Q: The target is a DUF4252 domain-containing protein from Apibacter adventoris.

Target sequence: MNRKCLLLTLFLLGFIISGYSQDKLFDKFAHKNEVTSISVSKFLLKMIPDFDKQGIYISKVSDKIESAQMLYTSDKSLAKRMKKQTNKYATNKDYEAVFNRTHDTFSPSTFIKKDPDNKQYIDQTILFFDKGNHFFLIRIDGDNLTLEDVKNLLNK

Starting nanobody, numbered sequentially: QVQLQESGGGLVQPGGSLRLSCAASGRTVRIEAMSWFRQAPGKEREFVATALANNGLTFYADSVQGRFTVSRDNAKNTVYLQMNSLKPEDTAVYYCAIDASDSSGRQFIYWGQGTQVTVSS

A: All structures and binding effects here are computed predictions, not measurements.

Q: What does A53G in CDR2 do?

A: It ranks worse than the start, which remains the reference. Alanine only grazes target T36, but with glycine the pose shifts and binder R30 loses backbone hydrogen bonds to target H31, K32 and V35, despite gaining one to S37. Added loop flexibility may be responsible.

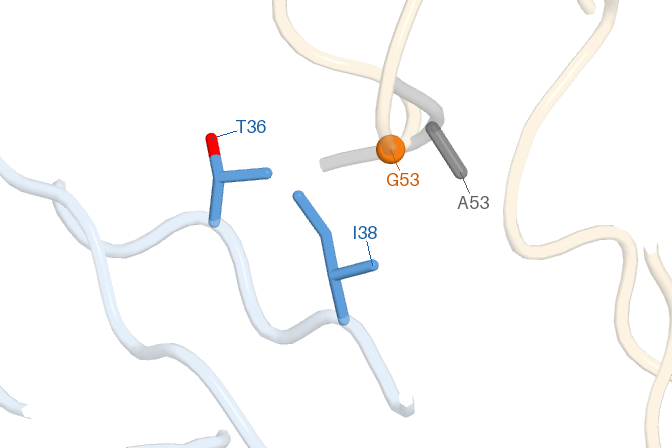
A53G near target T36 and I38, with the old side chain gray, the new one orange and target residues blue. Dashes in these pictures mark polar contacts in a single prediction; the text follows the consensus of the predictions, so the two can differ.

Q: And N55D/I109F?

A: The pair is predicted to be beneficial and becomes the reference. In CDR2, D55 keeps asparagine's hydrogen bond to target Y72 and adds one to S74. In CDR3, F109 packs against target L44, which isoleucine hardly reached. Either mutation could account for the gain.

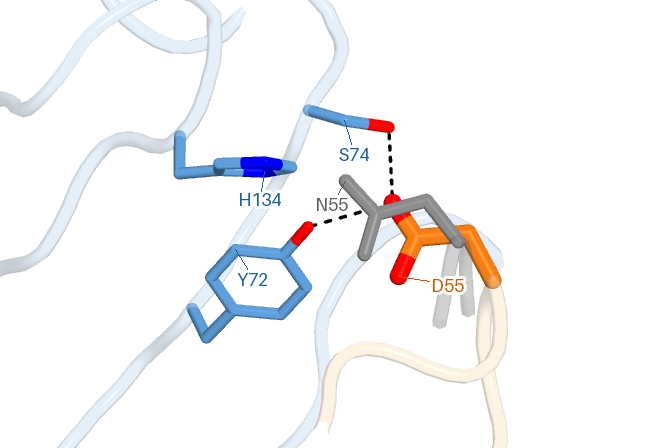
N55D beside target Y72, S74 and H134.

Q: What about E32Q/D99W?

A: Predicted affinity increases, and both are carried forward. In CDR1, Q32 retains the hydrogen bond to the backbone of target S37. In CDR3, aspartate lay against target I38 alone, whereas tryptophan covers I38, V40, L44 and I48. Replacing a charge with a large ring plausibly suits this hydrophobic patch, though its effect is not isolated.

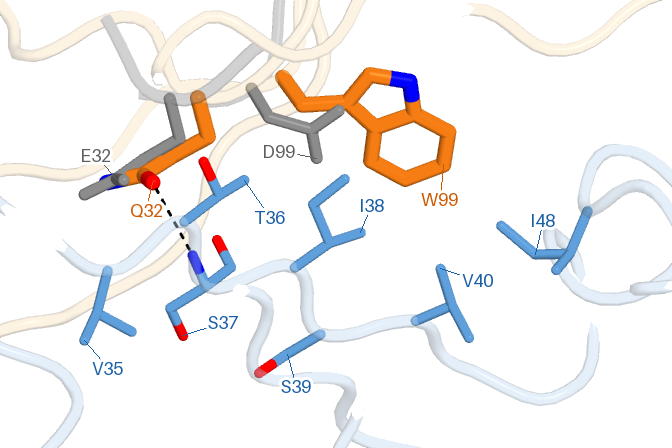
E32Q/D99W with target S37, I38, V40 and I48.

Q: How does N54P/F59D fare?

A: It ranks far worse. Proline has no backbone NH, and the hydrogen bonds from binder 54 to target E34 and T36 disappear. D59, also in CDR2, bonds to the backbone of target D50 but gives up phenylalanine's packing on F51 and F136.

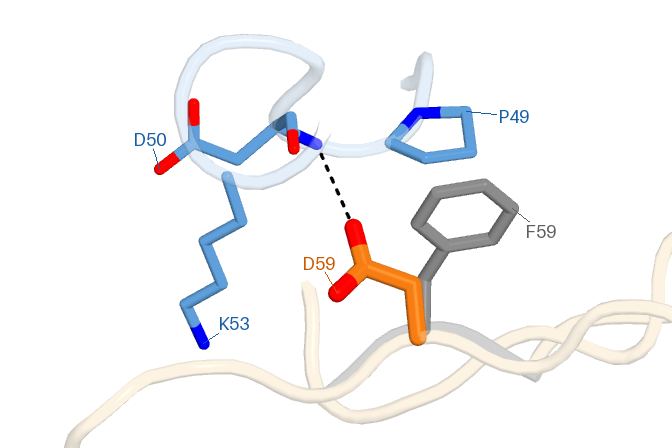
F59D near target P49, D50 and K53.

Q: What happens with L57Q/Q107K?

A: Predicted binding is greatly reduced. In the reference, CDR2's L57 rests on target Y72, H134 and F136, while CDR3's Q107 bonds to the backbone of target S37. The mutant has no reliable pose, so its contacts cannot explain the drop.

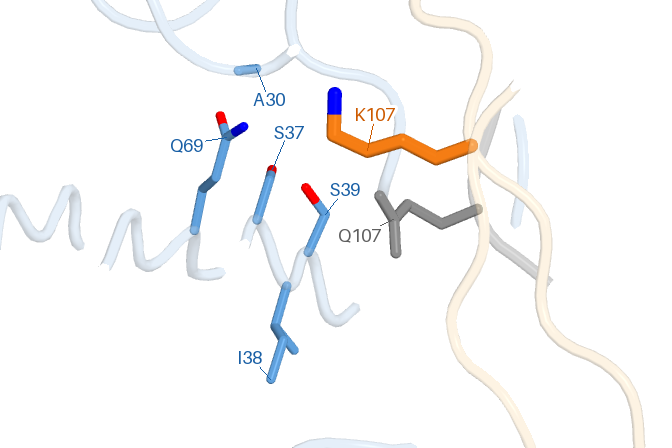
Q107K with target S37, I38 and S39.

Q: And D55G/F109D?

A: This is inferior by the score. Glycine gives up the hydrogen bonds to target Y72 and S74, and D109 scarcely meets L44. Binder W99 also loses target I38, V40 and I48, suggesting a disturbed hydrophobic cluster.

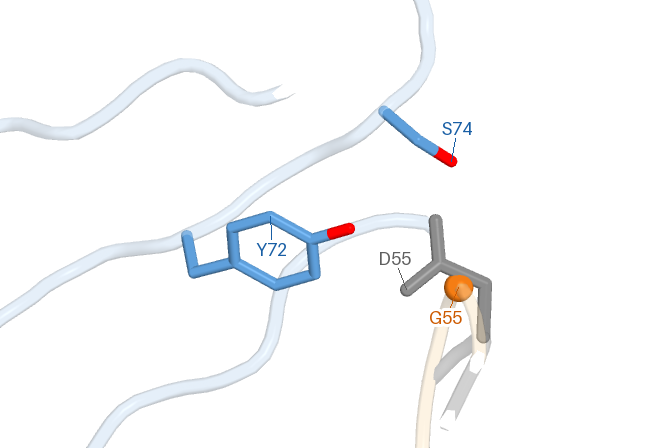
D55G beside target Y72 and S74.

Q: What about N54S/F109D?

A: Predicted affinity decreases. Serine hydrogen-bonds to target T36 but loses E34 and Y72. D109 again fails to pack on target L44, and binder W99 slips off V40 and I48. The recurrence suggests that a charge at 109 suits this greasy surface poorly.

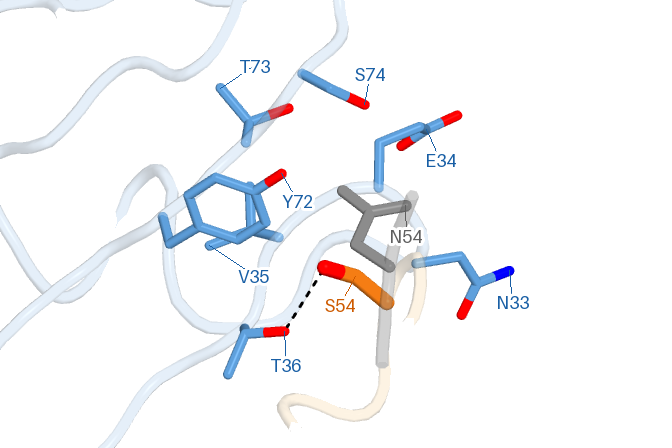
N54S among target E34, V35, T36 and Y72.

Q: What does N54H/L57Y do?

A: It is predicted to be neutral, so the reference stands. Histidine trades asparagine's contacts for a hydrogen bond to the backbone of target N33. Tyrosine preserves leucine's packing on target Y72, H134 and F136 and adds a bond to Q54. Both may be tolerated, or their effects may cancel.

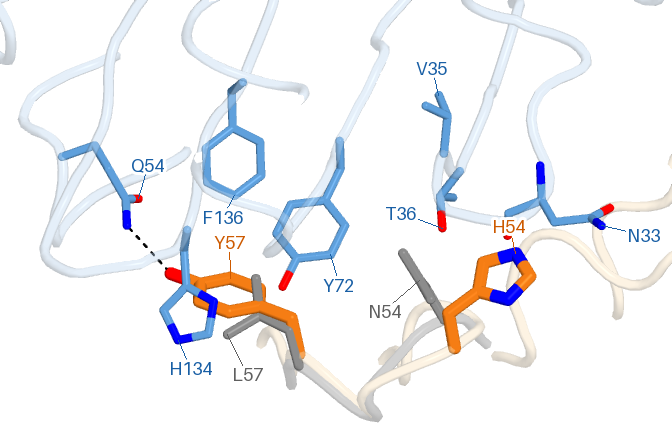
N54H/L57Y with target N33, Q54, Y72, H134 and F136.

Q: And F59L/S104R?

A: The mutant ranks worse. Leucine holds target F51 but loses P49 and F136, perhaps because it offers less surface than a ring. In CDR3, position 104 stays peripheral, brushing target Y20 as serine and H31 as arginine.

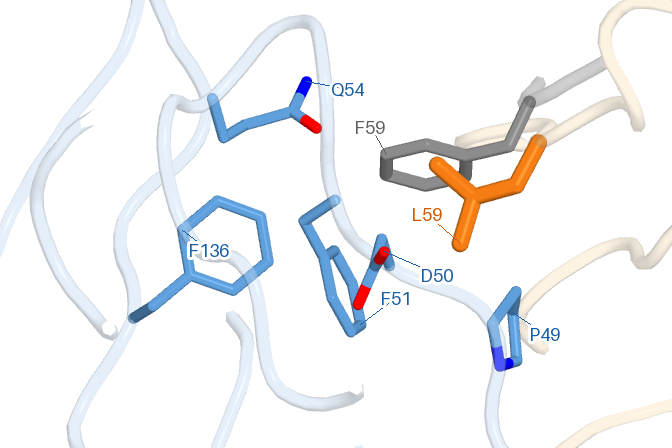
F59L near target P49, F51 and F136.

Q: How about D55L/F59Y?

A: It is predicted to be strongly deleterious. Leucine loses the bonds to target Y72 and S74 and finds no stable partner. Tyrosine keeps target P49 and F51 but not F136, and binder W99 loses I48. Bulk at 55 or the added hydroxyl at 59 could be responsible.

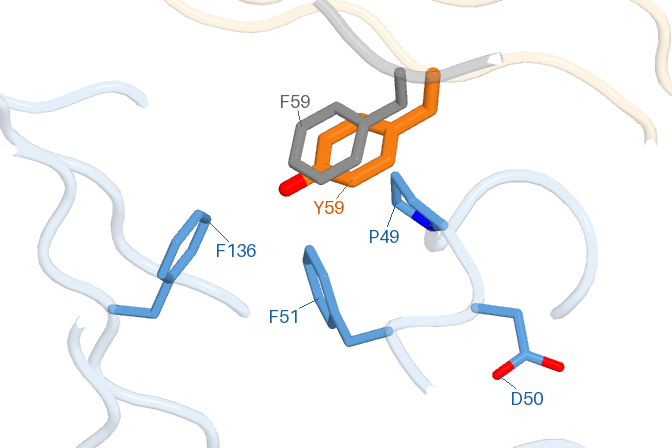
F59Y near target P49, F51 and F136.

Q: What comes of Q32Y/Q107H?

A: Predicted affinity decreases sharply. Both glutamines were hydrogen-bonded to the backbone of target S37, and the mutant yields no trustworthy pose. Changing both may unsettle the grip on that strand, but neither can be singled out.

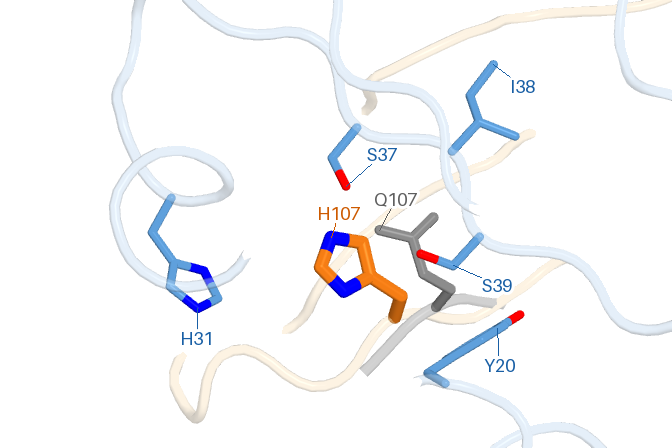
Q107H with target Y20, H31, S37 and S39.

Q: And D55G alone?

A: Predicted binding is improved, making this the reference. Glycine only skims target Y72 and S74, so aspartate's hydrogen bonds were apparently dispensable. Elsewhere, binder Q65 bonds to target K53, and a like-charge approach between binder D62 and target D52 disappears. Glycine may let the loop settle more easily. This also points to F109D as the liability in D55G/F109D.

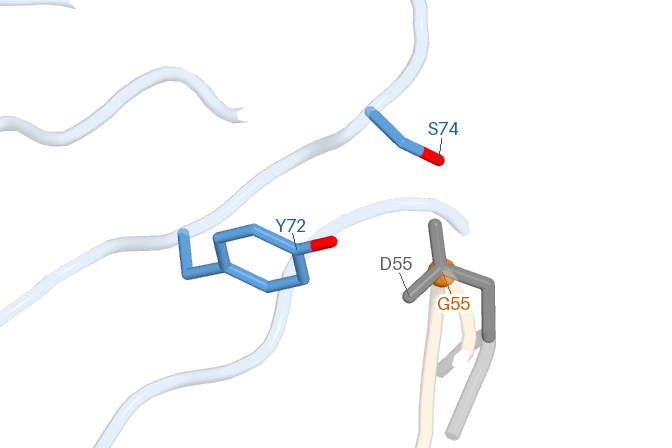
D55G next to target Y72 and S74.

Q: What about Q32N/F59S?

A: It is inferior by the score. Asparagine keeps glutamine's contacts with target S37, although binder Q107 loses its bond to that residue's backbone. Serine exchanges packing on target P49 and F51 for a backbone bond to D50, probably a poor trade on a nonpolar surface.

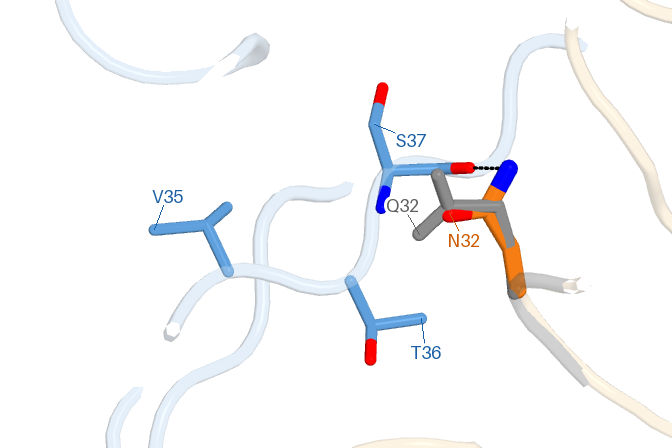
Q32N beside target V35, T36 and S37.

Q: And L52F/W99F?

A: Predicted binding is essentially unchanged, and the pair is not kept. In CDR2, F52 adds target I38, F51 and M70 to leucine's T36 and Y72. The smaller ring at 99 retains target I38, V40 and M47 but loses L44 and I48. These changes may offset each other.

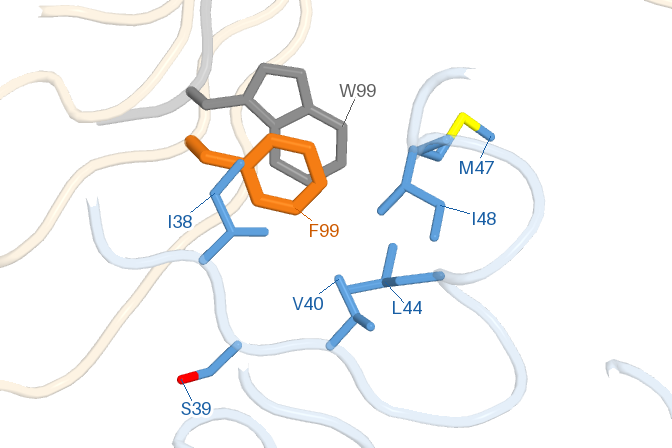
W99F among target I38, V40, L44, M47 and I48.

Q: What does N54M/Q107Y do?

A: It ranks better and is carried forward. Methionine gives up several of asparagine's hydrogen bonds but keeps the backbone bond to target T36 and packs along E34, V35 and T36. Tyrosine retains packing on target I38 and S39, hydrogen-bonds to S37 and Q69, and extends over G19, Y20 and S21. Its backbone pairs with target S18 and G19, while binder G105 pairs with S21. CDR3 appears to gain a strand-like anchor, though the two mutations are not separated.

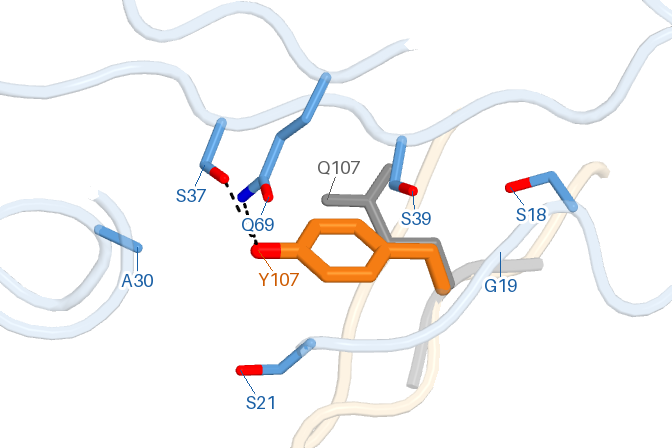
Q107Y with target S18, G19, S21, S37, S39 and Q69.

Q: Which design is best overall?

A: That last mutant, E32Q/N54M/N55G/D99W/Q107Y/I109F relative to the start. It ranks far better than the starting nanobody, with a confidently predicted interface.

Final sequence: QVQLQESGGGLVQPGGSLRLSCAASGRTVRIQAMSWFRQAPGKEREFVATALAMGGLTFYADSVQGRFTVSRDNAKNTVYLQMNSLKPEDTAVYYCAIWASDSSGRYFFYWGQGTQVTVSS

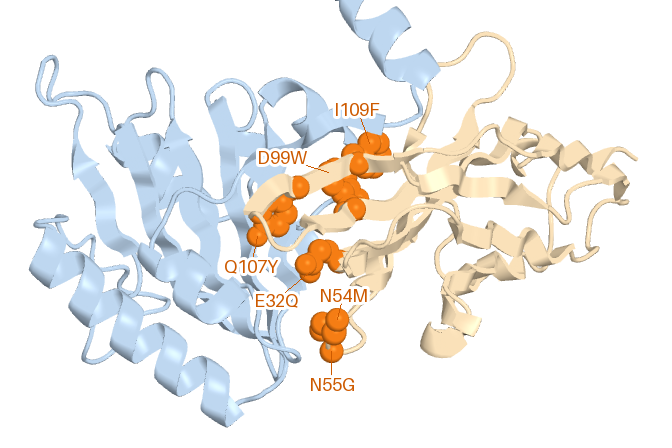
The final complex, with the target pale blue, the binder pale orange and side chains that differ from the start as orange spheres.

Q: What does this target want from a binder?

A: The predictions favor aromatic cover for its hydrophobic surfaces: binder W99 over target I38, V40, L44, M47 and I48, F109 against L44, and F59 on P49 and F51. Leucine, or possibly tyrosine, suits binder 57 against target Y72, H134 and F136.

They also favor hydrogen bonds to the target's backbone, from binder R30 to H31, K32 and V35, from Q32 to S37, and from Y107 to S18 and G19. In CDR2, alanine is preferred at 53 and glycine at 55, while methionine fits at 54.

Avoid glycine at 53 and aspartate at 109. With less certainty, since they appear only in pairs, avoid replacing F59, proline at 54, leucine at 55, glutamine at 57, tyrosine at 32, and lysine or histidine at 107.